# Editing a minibinder against a DUF3850 protein

Target, a DUF3850 domain-containing protein from Enterobacterales: MRKIHCLKITPEHFEAVCNGTKKAELRINDRNFHCGDYLLLCEFKSEFTPDVILVEVTHILPVKDFINSGSDWVVLSISTTPHDYAIEILAAKLRELS

Starting binder, 68 residues: QLEELFALVLKAFAEILKEHNGNVSVDEFRRQLTERVAKVKEGRSEAQRRFIDSVARFLIRLYERRQQ

The target site combines strand residues (I4, C6, L40, C42, V52), a helix face running from H83 to L97, and a loop carrying F48 and P50. The binder meets it with helices 1 and 3. All structures and binding effects here are computed rather than measured, and may be mistaken. Each round edits the working design, the best so far, and is compared with it.

## Round 1: A47E+S54A

In binder helix 3, A47 grazes target F48, while S54 touches target P50 and hydrogen-bonds to the T49 backbone. The pair gives a predicted gain and is kept. Binder E47 forms a salt bridge with target K8 and lies against F44 and F48. A54 retains the P50 contact without the hydrogen bond. The new charge pair may help, but neither edit is tested alone.

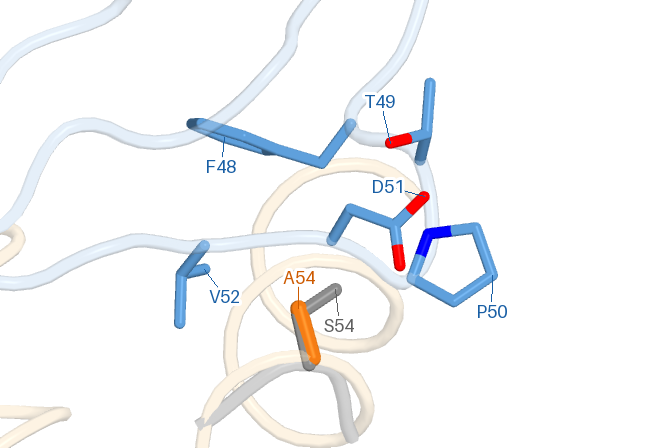
S54A near target T49 and P50, with the old side chain gray, the new one orange and target residues blue. These views use one predicted model apiece and draw its polar contacts as dashes; the text goes by what most predictions agree on, which may be fewer bonds.

## Round 2: E3W+R65L

E3, in helix 1, hydrogen-bonds to the backbone of target C6 and pairs with R31. R65, in helix 3, rests against target H83. Predicted affinity falls sharply, and both edits are dropped. W3 touches target I4, K93 and L97 instead, while L65 stays against H83. The indole's nonpolar contacts probably cannot replace the glutamate's polar anchoring, though L65 may contribute to the loss.

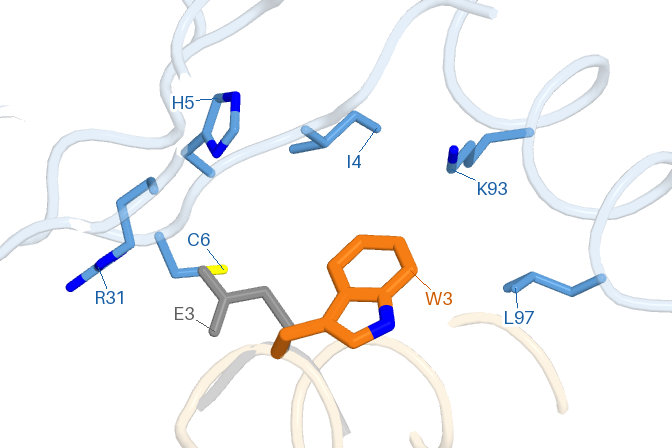
E3W with target I4, C6, R31, K93 and L97.

## Round 3: A14G

A14, in helix 1, sits against target L94. Removing its methyl group is computed to be favorable, and G14 joins the working design. It only skims L94, and binder L62 loses contact with target H83. These contacts do not explain the gain; perhaps a smaller residue lets the helices settle together.

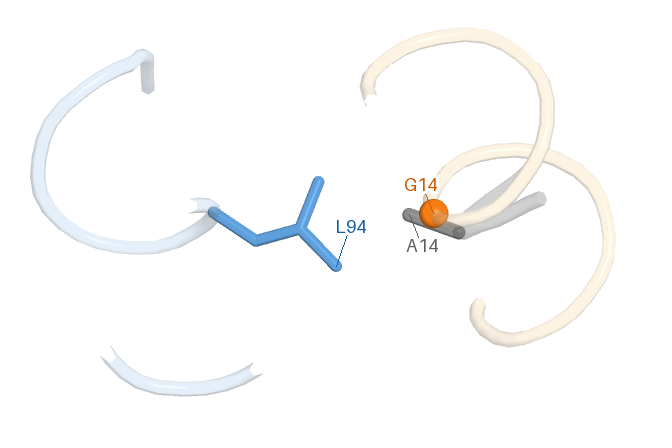
A14G beside target L94.

## Round 4: A7D+K11L+L59F

A7 and K11 of helix 1 both touch target L97, and L59 of helix 3 just reaches target L90. Predicted affinity rises, so all three carry forward. D7 adds a salt bridge to target K93, D7 and L11 both meet L97, and F59 settles against L90. Binder L62 regains target H83, while binder F13 loses target L94. Charge pairing and fuller hydrophobic packing are both plausible causes.

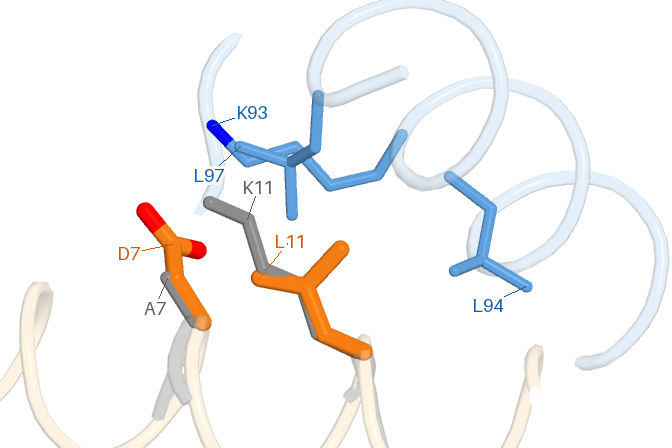
A7D+K11L with target K93, L94 and L97.

## Round 5: Q1S+R57N+R65A

The binder's terminal Q1 has no lasting target contact. R57, in helix 3, touches target P50, hydrogen-bonds to its backbone and pairs with D51; R65 meets target H83. The set is predicted to be neutral and is not kept. S1 stays free, A65 still touches H83, and N57 retains only the hydrogen bond, suggesting that the D51 salt bridge adds little.

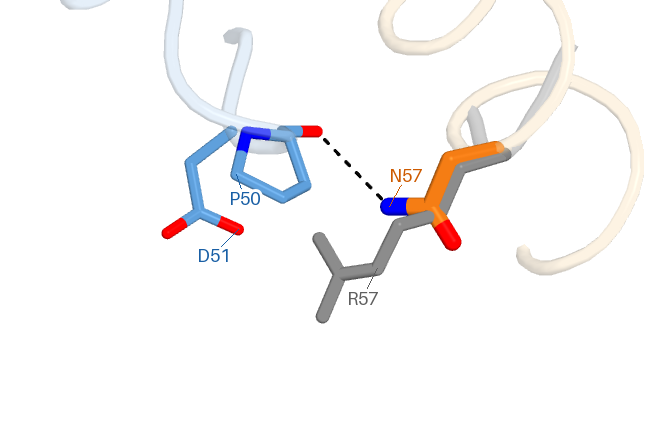
R57N with target P50 and D51.

## Round 6: L11K+R65A+R66Q

Binder L11, R65 and R66 contact target L97, H83 and I87, respectively. Predicted affinity holds level, and the working design stands. K11 and A65 keep their partners, Q66 only brushes I87, and binder F58 gains target L54. Lysine's aliphatic stem may substitute for leucine, hinting that K11L is not the main source of round 4's gain.

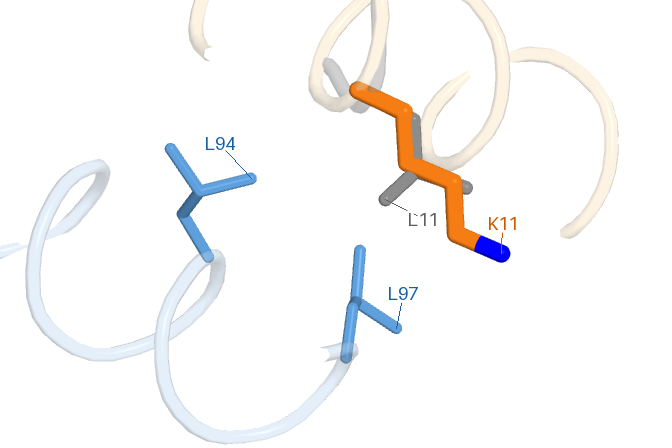
L11K beside target L94 and L97.

## Round 7: E46K+R61K+R65A

Along helix 3, E46 has no regular target partner, R61 grazes target H83, and R65 leans on it. The edits are computed to be neutral and are set aside. K46 remains free, K61 just reaches target D51, and A65 keeps H83. These positions seem too peripheral for their charges to matter much.

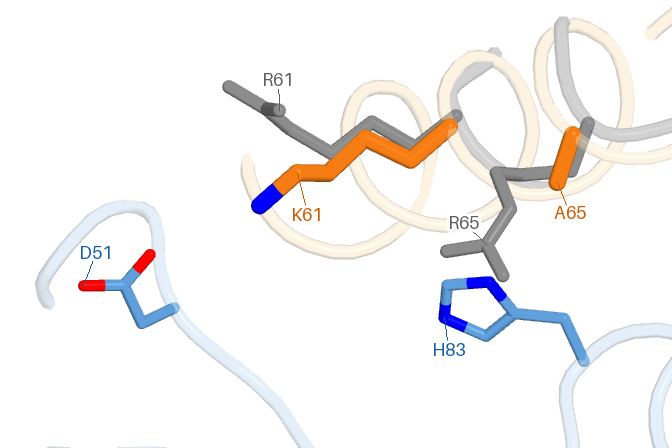
R61K+R65A with target D51 and H83.

## Round 8: G14M

Binder G14 makes only glancing contact with target L94. Methionine brings a predicted loss, so glycine stays. M14 contacts target A91 and L94, and binder R65 gains a hydrogen bond to target H83. Despite their fuller contacts, both alanine and methionine trail glycine, which suggests that bulk here hinders the fit between helices.

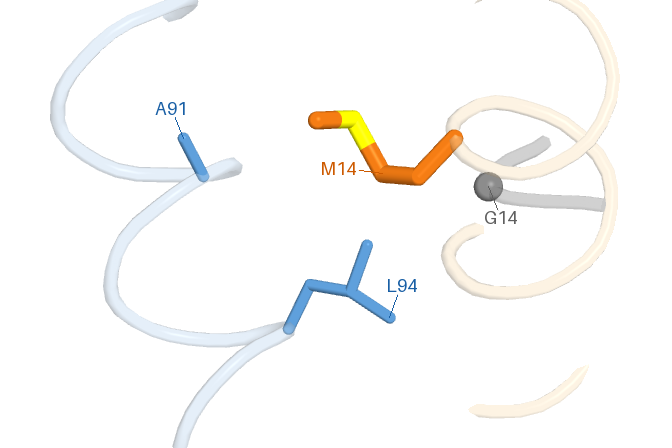
G14M with target A91 and L94.

## Round 9: F6Y+D7Y

F6, in helix 1, nestles among target I4, C6, L40 and L90, while D7 pairs with target K93 and touches L97. The edits are expected to reduce affinity greatly and are discarded. Y6 loses L90, Y7 touches only I4, and binder L11 parts from L97. A hydroxyl in a nonpolar pocket, the missing salt bridge, or both could be responsible.

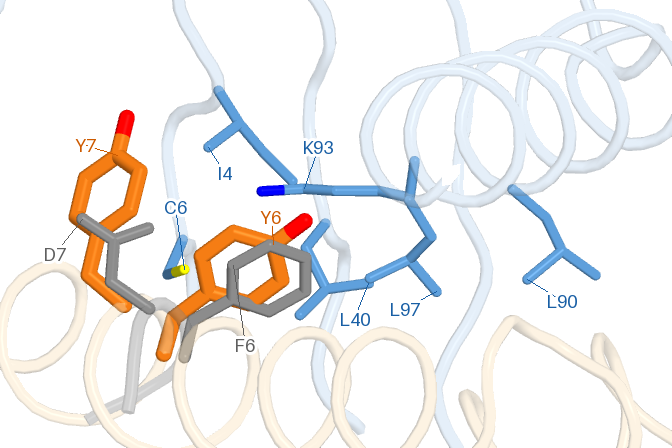
F6Y+D7Y among target I4, C6, L40, L90, K93 and L97.

## Round 10: L2M

L2, early in helix 1, lies against target C6 and F48. Predicted affinity is essentially unchanged, and leucine remains. M2 keeps both contacts and adds target L7, so either hydrophobic side chain appears adequate.

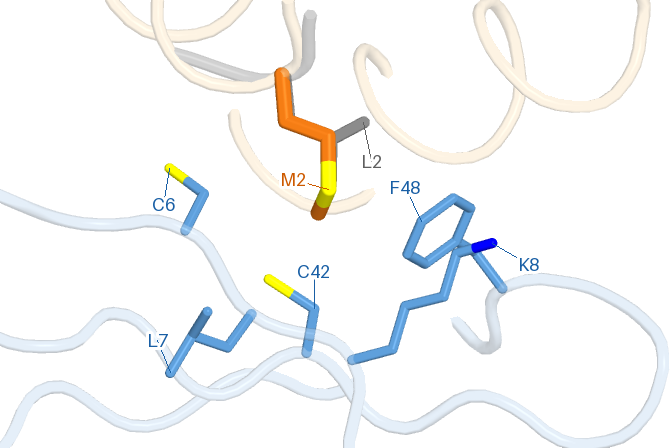
L2M with target C6, L7 and F48.

## Round 11: R49Q+R57N

In helix 3, R49 makes no persistent target contact, while R57 engages target P50 and D51. The pair is predicted to be neutral and is left out. Q49 stays unengaged, N57 keeps the hydrogen bond to the P50 backbone, and binder R61 takes over the D51 salt bridge, possibly compensating.

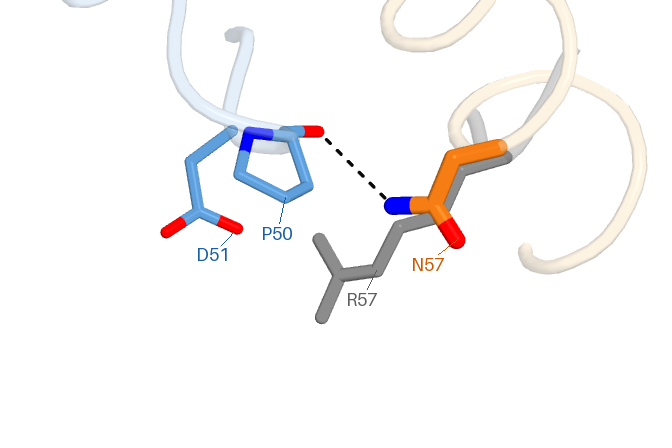
R57N beside target P50 and D51.

## Round 12: L10E

L10, in helix 1, fits against target L90, K93 and L94. Glutamate is predicted to be deleterious and is rejected. E10 finds no stable contact and the binder shifts: D7 and L11 lose target L97 and F59 loses L90, although F58 gains target L54. A carboxylate probably suits this leucine-rich surface poorly because burying it costs its hydration.

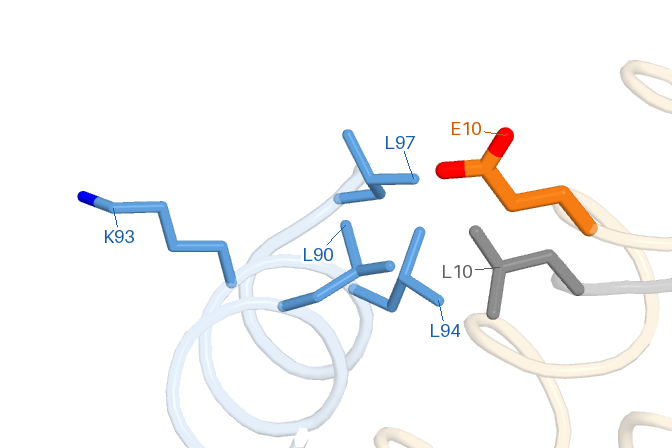
L10E with target L90, K93, L94 and L97.

## Round 13: R57N+R61K+R65A

Binder R57 engages target P50 and D51, while R61 lightly and R65 more fully touch target H83. Computed affinity stays about the same, as does the working design's lead, so none is adopted. N57 holds the backbone hydrogen bond, K61 pairs with D51, and A65 meets H83. Target D51 apparently accepts a positive partner from either position 57 or 61.

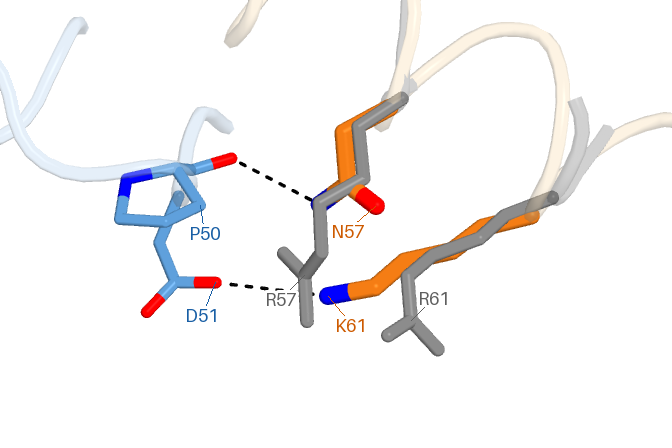
R57N+R61K with target P50 and D51.

## Round 14: L10W+F58V+R65K

Binder L10 contacts target L90, K93 and L94; F58, in helix 3, covers target L40 and V52; R65 touches target H83. The result is a large predicted loss, and the edits are dropped. The binder cannot be placed reliably, so no new contacts can be read. Tryptophan may crowd the target helix while valine underfills the strand surface, but the effects cannot be separated.

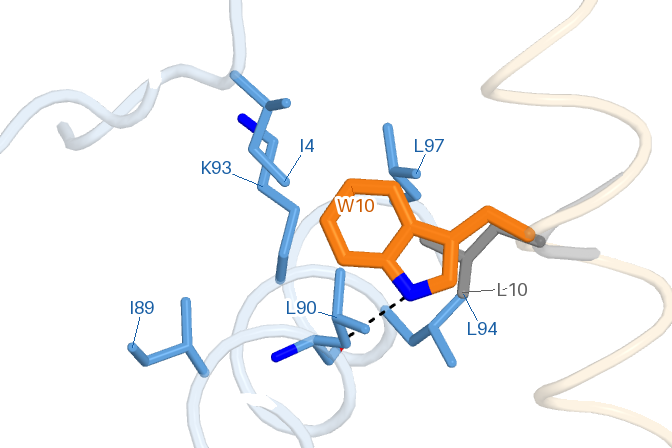
L10W with target L90, K93 and L94.

## Round 15: R65A

Binder R65 rests against target H83. On its own, the edit is computed to be neutral and is not retained. A65 still reaches H83, suggesting that neither arginine's length nor its charge is needed.

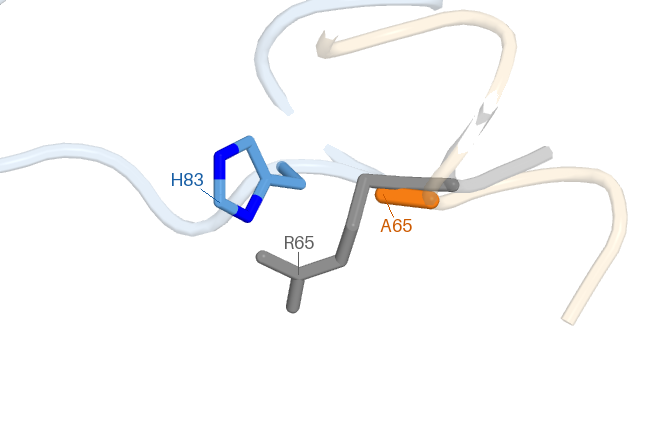
R65A beside target H83.

## Round 16: R66S+Q67L

At the end of helix 3, R66 touches target I87 and Q67 has no consistent partner. Predicted affinity hardly moves, and neither edit is kept. S66 only skims I87, L67 stays free, and binder F58 gains target L54. Close contact with I87 seems dispensable.

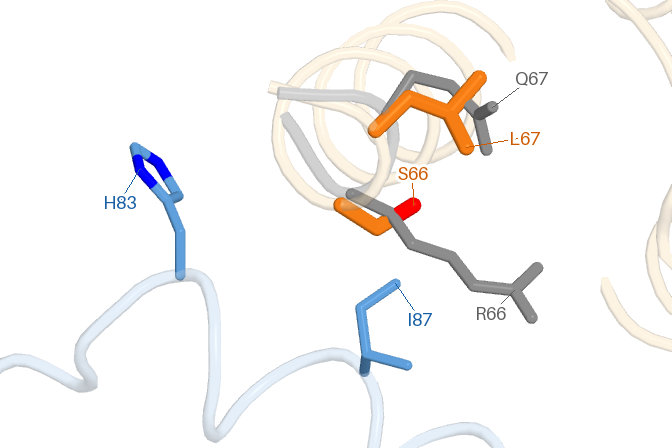
R66S+Q67L with target H83 and I87.

## Round 17: L17M

L17, in helix 1, lies outside the interface. The edit is expected to leave affinity about unchanged, and leucine stays. M17 also makes no lasting target contact, which likely explains the result.

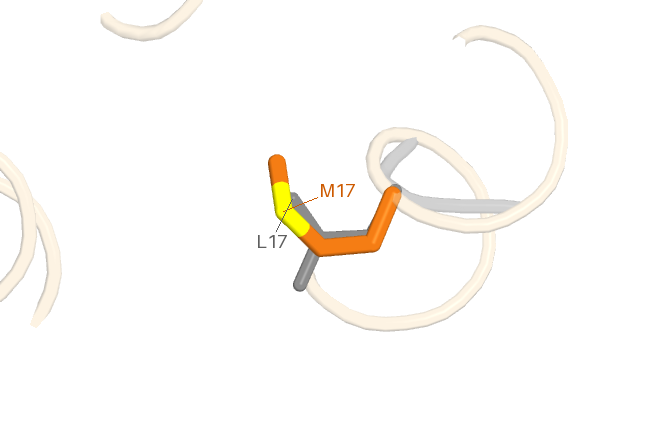
L17M, with no target residue near enough to draw.

## Round 18: K18R

K18, also in helix 1, has no stable target partner. Arginine is predicted to be neutral and is not carried forward. R18 preserves the charge and remains unengaged, presumably leaving the interface undisturbed.

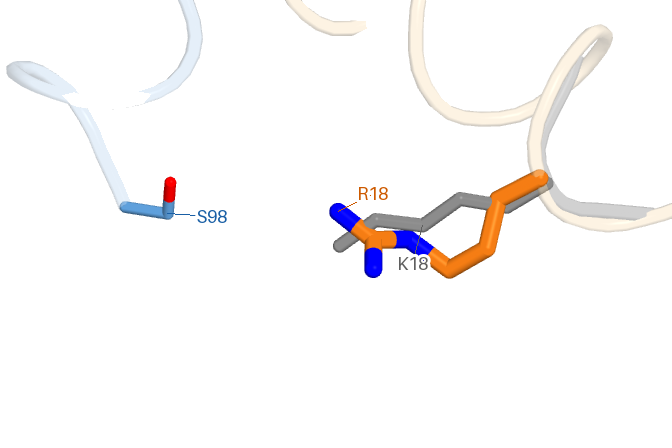
K18R with target S98.

## Final design: A7D+K11L+A14G+A47E+S54A+L59F

The best design overall is the working design from round 4: QLEELFDLVLLAFGEILKEHNGNVSVDEFRRQLTERVAKVKEGRSEEQRRFIDAVARFFIRLYERRQQ

It shows a large predicted gain over the start, and its interface is modelled with confidence.

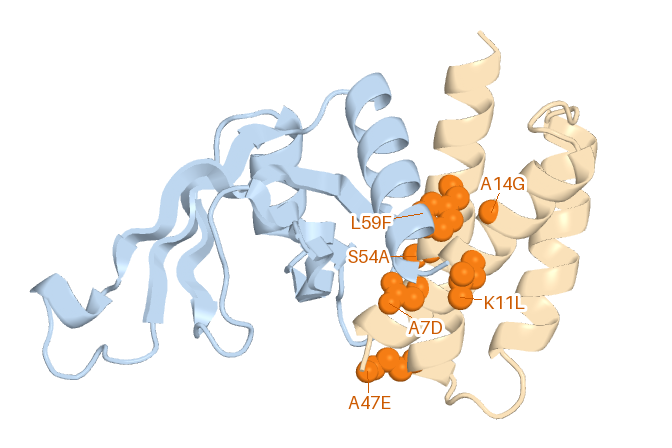
The final complex, with the target pale blue, the binder pale orange and side chains that differ from the start as orange spheres.

## What this target wants

The predictions favor a hydrophobic center. Binder L2, F6, F51 and F58 cover the target's strands and loop residue F48, while L10 and F59 meet its helix around L90. Around this center they favor acidic side chains at binder positions 3, 7 and 47, facing target R31, K93 and K8, along with glycine at 14. Most of these assignments rest on contacts or combined edits; single edits support the preferences at 10 and 14.

Methionine is tolerated at binder position 2, and positions 57, 61, 65 and 66 accept several smaller residues without predicted benefit. The predictions disfavor a negative charge at 10 and bulk at 14. The largest predicted losses come from combinations that replace E3 or D7 with an aromatic residue or reshape the central F6, L10 and F58.